# Side-chain substitutions in a minibinder against RsfS

A protein surface that mixes aromatic, aliphatic and charged side chains poses a double problem: a binder must cover the nonpolar groups without leaving buried polar groups unpaired. The bacterial ribosomal silencing factor RsfS presented such a surface to an 88-residue helical minibinder.

Target sequence: MATSKQLKGDNPETRLALISDCLDNEKADDISFYDLHDKSQLADYMVIATGRSTTHVKALAKKLVEKCKSKGIRDIKTEGDTHGDWVLVDVGDVIVHLFRDEVRRFYDMDKLWEECGMDNAPKSLESATAR

Starting binder: SLSEYYAKVKESDSEEEAFSYIVEYIEDGGKSVSAILAMAYAFKEKHGVSKSEVKELLKEVAEEYKNSKEIVELLSDAINEVELLFPN

Here is the predicted structure of the unmutated complex.
């Protein structure tokens, strides 16, 4: 089961696109992308997105995990509280941080990655722009 | 919760107290290098701590918990990322 399905088209950019599409379809707000190549060994990309409520944040995380598993991705780690203020979904090559809006603004986590000299990832991603 | 640890780090006026909340996250079973980095960066900015000092504090925690392979690996990764990502 897990052996063959994951090989075709599975690379950091494909995972990023999958994650971006999932977050957009599930109506996440303010999706930011950071390219970590050559700057960090944590992942190739980091994604930060906003849910409208703790329930929405939890649902976003759950849907992401489901979508990634459906594509054969097996090294998915989640961490976050049962409160839904901040949930983290680690998809190996891509790390996703999900925040409730007020929490994201207060913590300004985007600043770390911006100031560390990271460029925003290409938003291939024009599919992620609001129409 | 992640948000509670982060808020405590950012709100503490004492350097020692602020860093202790990062340690509490780890002691309570926190596993995210990126969460540690976010908290360590907030700590560094608020208290004017150098990159070298952040690394040394994390190394002290790793030595304290040297019998936990999981914690040592977590902190080794975090220390490496501080070196790569943090400004001096």
């Amino acid at each position: 089961m897990a052996t063959s399905k994951q090989l075709k088209g599975d690379n950091p950019e494909t995972r990023l696109a999958l994650i971006s599409d999932c977050l957009d379809n599930e109506k996440a707000d303010d999706i930011s992308f950071y390219d970590l190549h050559d700057k960090s060994q944590l992942a190739d990309y980091m994604v930060i997105a906003t849910g409208r409520s703790t329930t929405h944040v939890k649902a976003l995380a759950k849907k992401l995990v489901e979508k990634c598993k459906s594509k054969g991705i097996r090294d998915i780690k989640t961490e976050g509280d049962t409160h839904g203020d901040w949930v983290l979904v680690d998809v190996g090559d891509v790390i996703v941080h999900l925040f409730r809006d007020e929490v994201r603004r207060f913590y300004d986590m985007d600043k770390l990655w911006e100031e560390c000299g990271m460029d925003n990832a290409p938003k291939s991603l024009e599919s992620a722009t609001a129409r | 919760s992640l948000s509670e640890y982060y808020a405590k780090v950012k709100e503490s006026d004492s350097e020692e107290e602020a860093f202790s909340y990062i340690v509490e996250y780890i002691e309570d079973g926190g596993k995210s290098v990126s969460a540690i980095l976010a908290m360590a960066y907030a700590f560094k900015e608020k208290h004017g701590v150098s990159k070298s000092e952040v690394k040394e504090l994390l190394k002290e925690v790793a030595e304290e918990y040297k019998n936990s392979k999981e914690i040592v690996e977590l902190l080794s990764d975090a220390i490496n990322e501080v070196e790569l990502l943090f400004p001096n």

All structures and outcomes here were computed, and none rests on a binding measurement. Each variant was made from, and compared with, the best design so far, called the baseline. Substituted positions always belong to the binder.

## E45F

E45, in helix 3, formed a salt bridge with target K111 but lay near the like charge of target E115. Checked in silico, E45F looked like a wash. Phenylalanine only grazed K111, so losing an attraction and a repulsion together may have cancelled out. The baseline was unchanged.

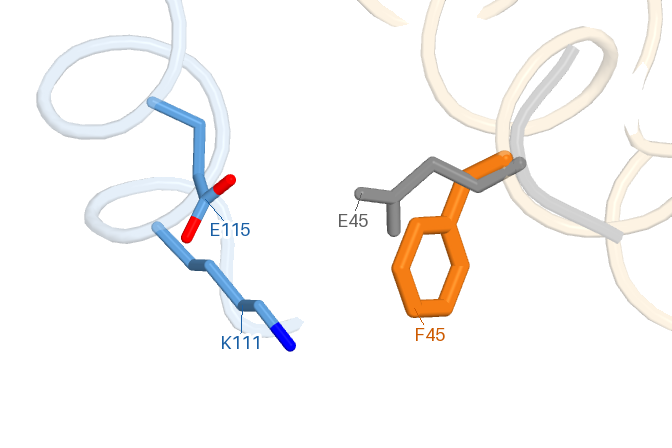
E45F beside target K111 and E115, with the old side chain gray, the new one orange and target residues blue. Here and below, any dashes link polar atoms that lie close in one sampled model; some don't hold up in repeat predictions, and the text doesn't count them.

## L37M

L37, also in helix 3, rested against target L42. For L37M, predicted binding was steady. Methionine lightly brushed target L112 instead, apparently exchanging one modest nonpolar contact for another. Leucine stayed.

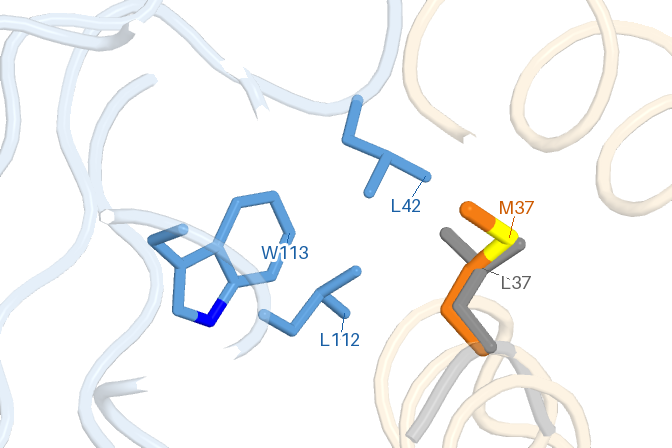
L37M with target L42, L112 and W113.

## M39H

M39, in helix 3, had no lasting contact with the target. Under M39H, the predicted affinity moved sharply upward. Histidine lay against target W86 and Y107 and hydrogen-bonded to the latter, while the contacts of helix 1 rearranged. A compact polar ring plausibly suited this aromatic patch better than a long, flexible chain. This variant became the baseline.

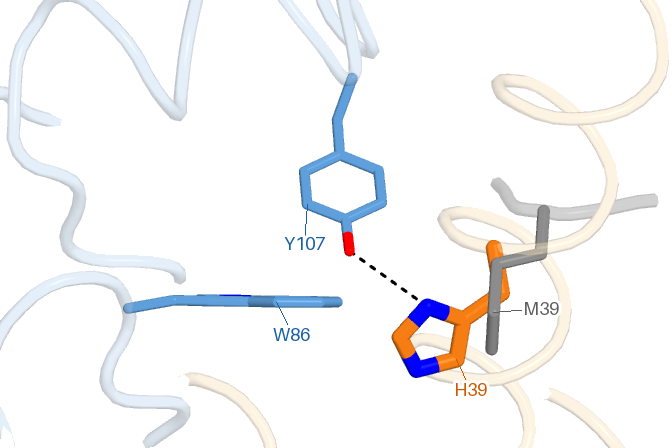
M39H with target W86 and Y107.

## S34I

S34, near the start of helix 3, hydrogen-bonded to target H97 and touched I95. Next to the baseline, S34I was predicted to bind worse. Isoleucine reached target L42, M46, L88 and I95, but the hydrogen bond vanished and binder A35 and H39 lost touch with target W86. The added bulk probably failed to repay those losses, and serine was retained.

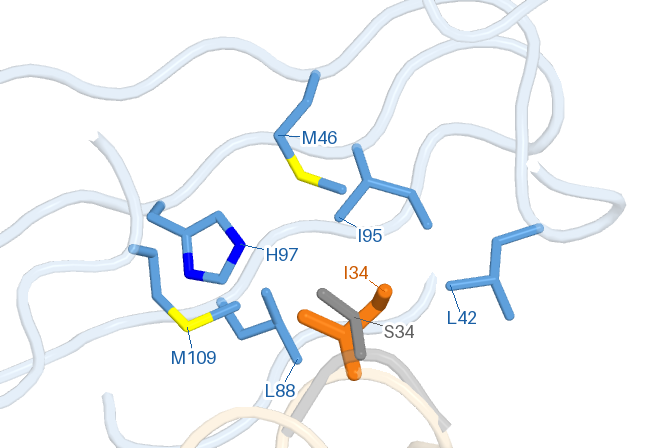
S34I among target L42, M46, L88, I95 and H97.

## A38M

A38, a turn further along, touched target W86 and M109. In terms of predicted binding, A38M made the binder superior to the baseline. Methionine kept both neighbors and added target H97 and W113, while binder Y6 settled against W86 and M109. The flexible nonpolar chain seemingly filled space that alanine had left empty. A38M was carried forward with M39H.

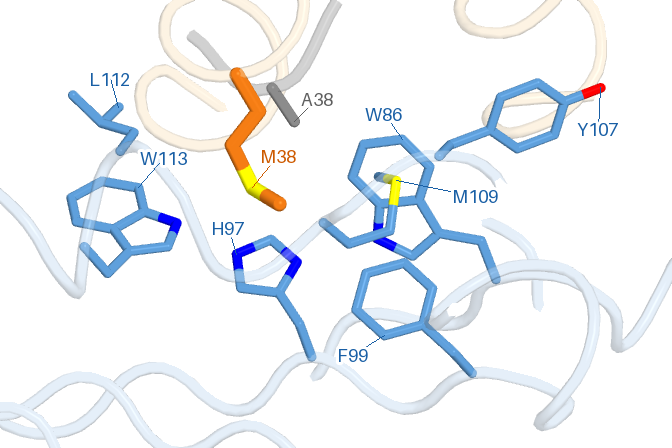
A38M among target W86, H97, M109 and W113.

## S1H

S1, at the amino terminus, lay against target H83. When introduced into this binder, S1H impaired predicted binding. Histidine scarcely met H83, and binder Y6 and A7 lost contacts with the target's W86, M109 and Y107. Helix 1 may have been displaced, although the contacts established no clear cause. The substitution was dropped.

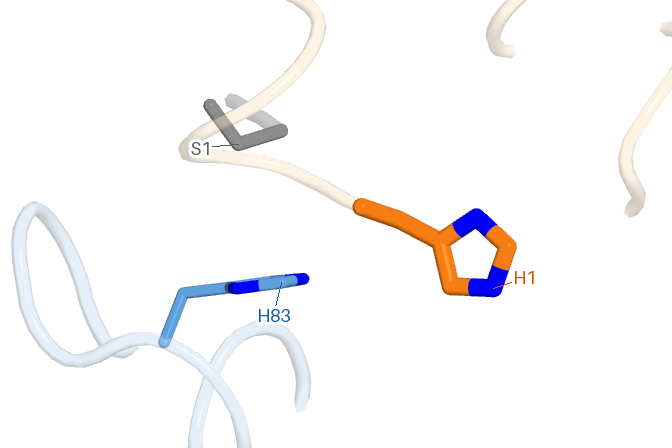
S1H beside target H83.

## F86R

F86, in the binder's carboxy-terminal loop, leaned on target L112. Checked in silico, F86R looked like a major downgrade. Arginine formed a salt bridge with target E115 but left L112, and helix 1 contacts shifted again. An exposed ion pair competes with water and was probably poor compensation for nonpolar packing. Phenylalanine remained.

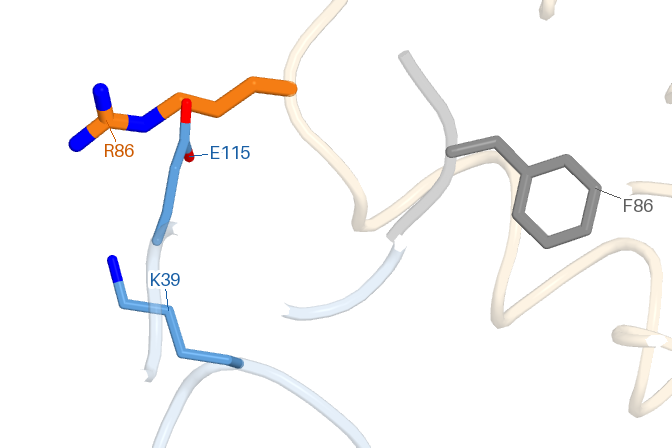
F86R with target K39 and E115, the old binder laid onto the new pose.

## L2F, A7K, E17A and L85V

In helix 1, L2 touched target E79 and W86, and A7 touched Y107. E17, in helix 2, had no steady partner, while L85, in helix 5, met target K39, S40, W113 and C116. For the four substitutions together, predicted binding was about level.

F2 spread across target D81, D85, W86, V103 and Y107. K7 and A17 made no lasting contact, and V85 kept only K39 and W113. Gains and losses may have balanced, but their separate effects were unknown. None was adopted.

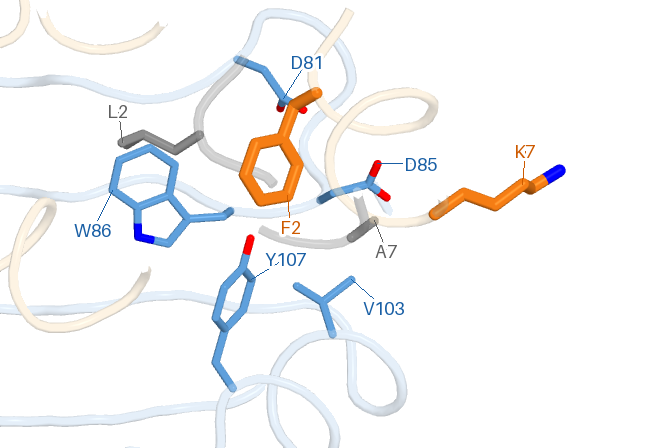
L2F and A7K with target D81, D85, W86, V103 and Y107, the old binder laid onto the new pose.

## H39V

In the current baseline, H39 touched target W86 but no longer hydrogen-bonded to Y107. Under H39V, the predicted affinity hardly moved. Valine only skimmed W86, while binder A35 gained contact with it. With M38 present, the histidine ring thus appeared dispensable, and its earlier benefit may have come partly from removing methionine. H39 stayed.

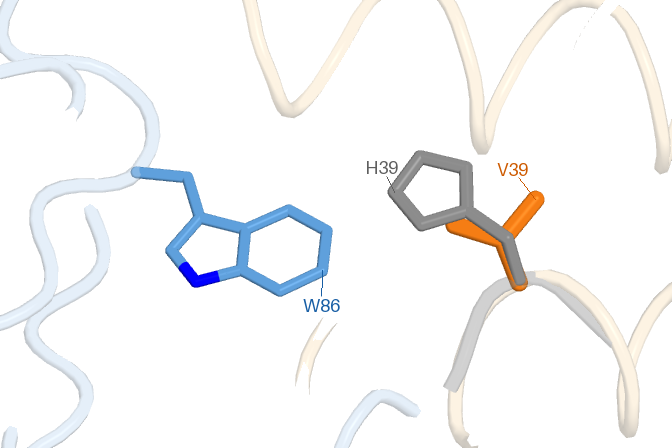
H39V beside target W86.

## S34Y

S34 still hydrogen-bonded to target H97 and now also touched W113. Next to the baseline, S34Y was predicted to bind far worse. Tyrosine hydrogen-bonded to target S40 and contacted L42, A43, M46 and I95, but gave up H97. As with isoleucine, a larger side chain found more neighbors yet fared worse, suggesting that this spot suited a small polar residue. Serine was kept.

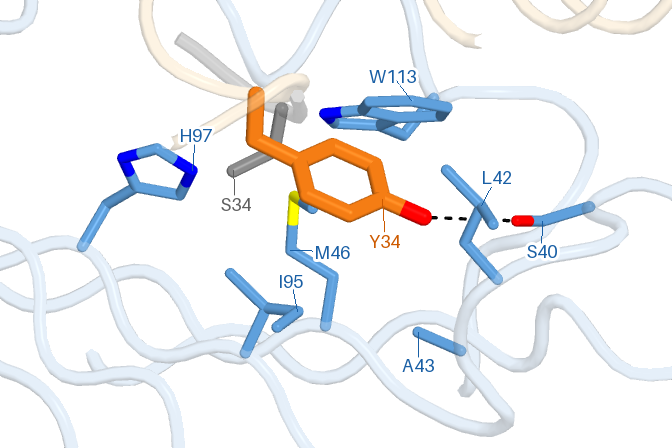
S34Y among target S40, L42, A43, M46, I95 and H97.

## N80K

N80, in helix 5, made only glancing contact with target Q41. In terms of predicted binding, N80K left the binder inferior to the baseline. Lysine found no stable partner, and binder Y6 and A7 lost contacts at the far end of the interface. So small a local change did not readily explain the decline. The baseline stood.

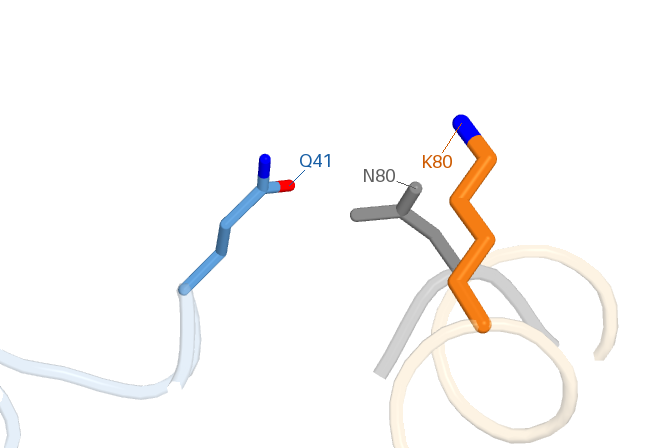
N80K near target Q41.

## K10L, E24K, D77S and N80R

K10, in helix 1, lay against target Y107, and N80 grazed Q41. Neither E24 in helix 2 nor D77 in helix 5 had a steady target contact. When introduced together, these substitutions improved predicted binding.

L10 gave Y107 a fully nonpolar neighbor, and R80 both touched and hydrogen-bonded to Q41, as lysine had not. K24 and S77 made no lasting contact, though they reduced the binder's negative charge, which might suit an acidic target. No single change could be credited, and all four entered the baseline.

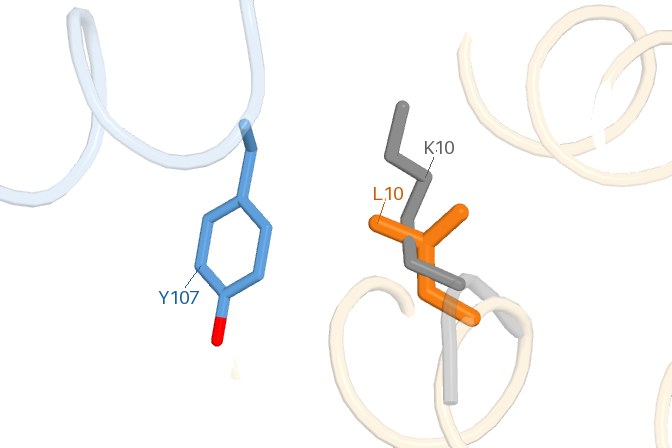
K10L beside target Y107.

## S34H, M38F, Y41R and R80Q

S34 hydrogen-bonded to target H97, and M38 sat among W86, H97, M109 and W113. Y41, in helix 3, touched target K111 and L112 and hydrogen-bonded to E115, while R80 engaged Q41. Checked in silico, the combination looked like a severe downgrade.

H34 preserved the bond to H97, and F38 additionally reached target M46 and I48. R41 bonded to the L112 backbone rather than E115, Q80 touched Q41 without a hydrogen bond, and binder F86 lost L112. Two new rings a turn apart may have crowded the interface, but no substitution was isolated. All were discarded.

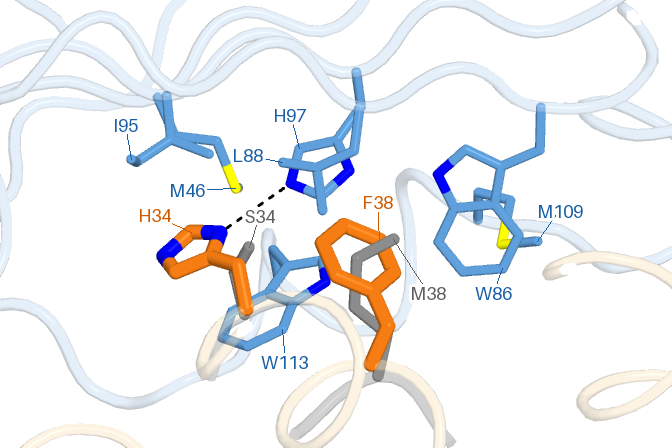
M38F and S34H among target M46, W86, I95, H97, M109 and W113.

## F86Y

F86 still rested on target L112. For F86Y, predicted binding was much lower. Tyrosine retained that contact, but binder Y41 lost its hydrogen bond to target E115, and binder A7 and S32 lost contacts too. The contacts did not account well for so large an effect from one hydroxyl. Together with F86R, the result suggested that polar groups were unwelcome here, and F86 stayed.

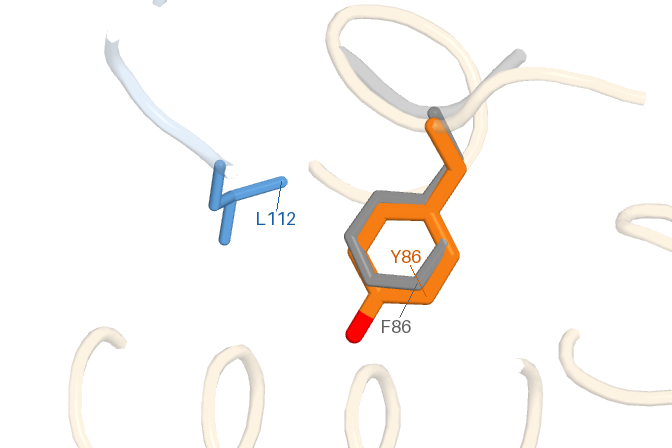
F86Y beside target L112.

## A7L

A7 sat against target Y107. Under A7L, the predicted affinity moved steeply downward. Leucine only brushed target F106 and Y107, and hydrogen bonds from binder S32 to target E79 and from binder Y41 to target E115 disappeared. Its branched chain may have disturbed the seating of the binder. Size alone seemed an incomplete explanation, since flexible lysine had been tolerated here in a combined variant. Alanine was retained.

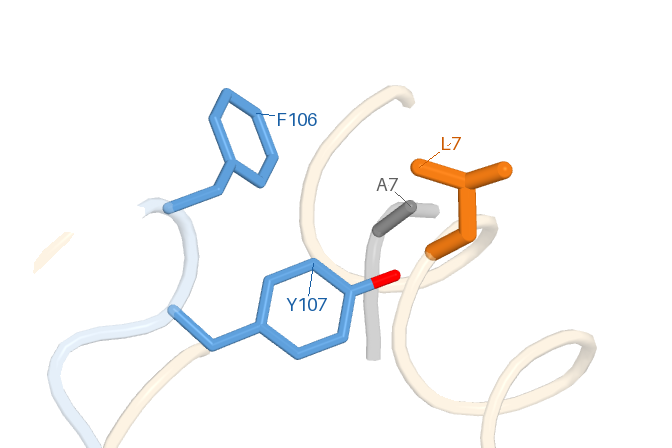
A7L with target F106 and Y107.

## Y6F, L37F, L84I and L85Y

Y6 contacted target W86, Y107 and M109, while L37 lightly met L42, L112 and W113. In helix 5, L84 touched target S40, and L85 touched K39, S40, W113 and C116. Next to the baseline, this variant was predicted to bind much worse.

F6 left W86 and M109 for target V103 and F106, keeping Y107. F37 pressed against M109, L112 and W113, I84 moved to K39, and Y85 added M118. The backbone hydrogen bond from binder S32 to target E79 was lost. Extra aromatic bulk around W113 may have pried the surfaces apart, though the cause could not be assigned. The set was rejected.

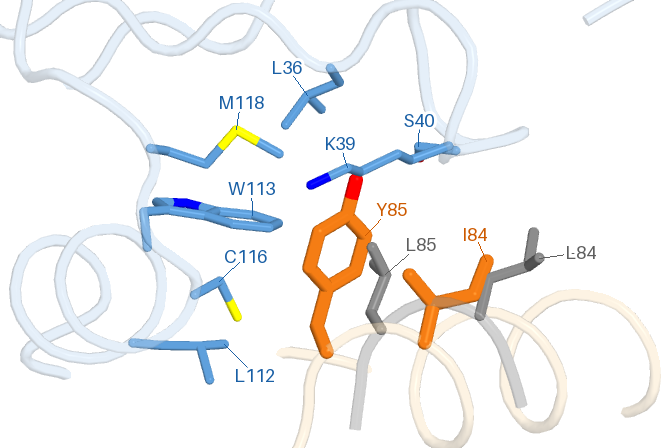
L85Y and L84I with target K39, S40, W113, C116 and M118.

## L10I, V33F, L37R and H39N

L10 touched target Y107. In helix 3, V33 touched target L42, L37 skimmed L42, L112 and W113, and H39 met W86. In terms of predicted binding, these substitutions made the binder far inferior to the baseline. No reliable bound arrangement emerged, so new contacts could not be described. A charge at position 37 and a large ring at 33, both facing nonpolar surface, were plausible but unproven causes. None was kept.

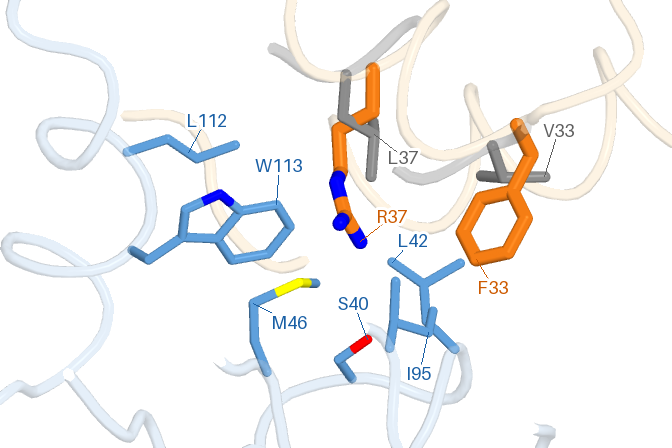
L37R and V33F near target L42, M46, I95, L112 and W113, the variant laid onto the earlier design's pose.

## The resulting design

The best design combined M39H and A38M with K10L, E24K, D77S and N80R. It was predicted to bind far better than the starting binder, with a confidently modelled interface.

Final binder: SLSEYYAKVLESDSEEEAFSYIVKYIEDGGKSVSAILMHAYAFKEKHGVSKSEVKELLKEVAEEYKNSKEIVELLSSAIREVELLFPN

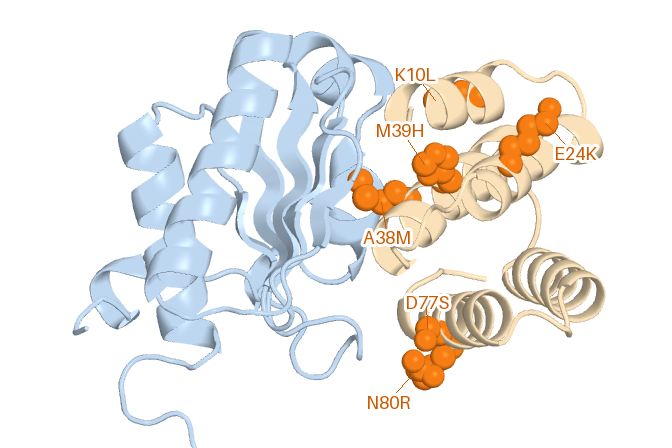
The final complex, with the target pale blue, the binder pale orange and side chains that differ from the start as orange spheres.

## What the predictions favored

The predictions favored a flexible nonpolar side chain at binder position 38, where methionine met target W86, H97, M109 and W113. Beside it, they favored histidine at 39, with valine comparable once M38 was present. Small serine at 34 paired with target H97, alanine at 7 fitted against Y107, and phenylalanine at 86 covered L112. Leucine at 10 and arginine at 80 were supported only as part of a group.

The best model also retained binder Y6 against the target's aromatic patch and L85 against W113. Around these, binder Y25, K31 and S32 hydrogen-bonded to target E79, binder Y41 to E115, and binder E81 to the S40–L42 loop, although none was tested alone.

The predictions disfavored bulk at 34, leucine at 7, polar groups at 86, histidine at 1 and lysine at 80. Overall, they favored filling available nonpolar space while preserving nearby hydrogen bonds over simply touching more of the target.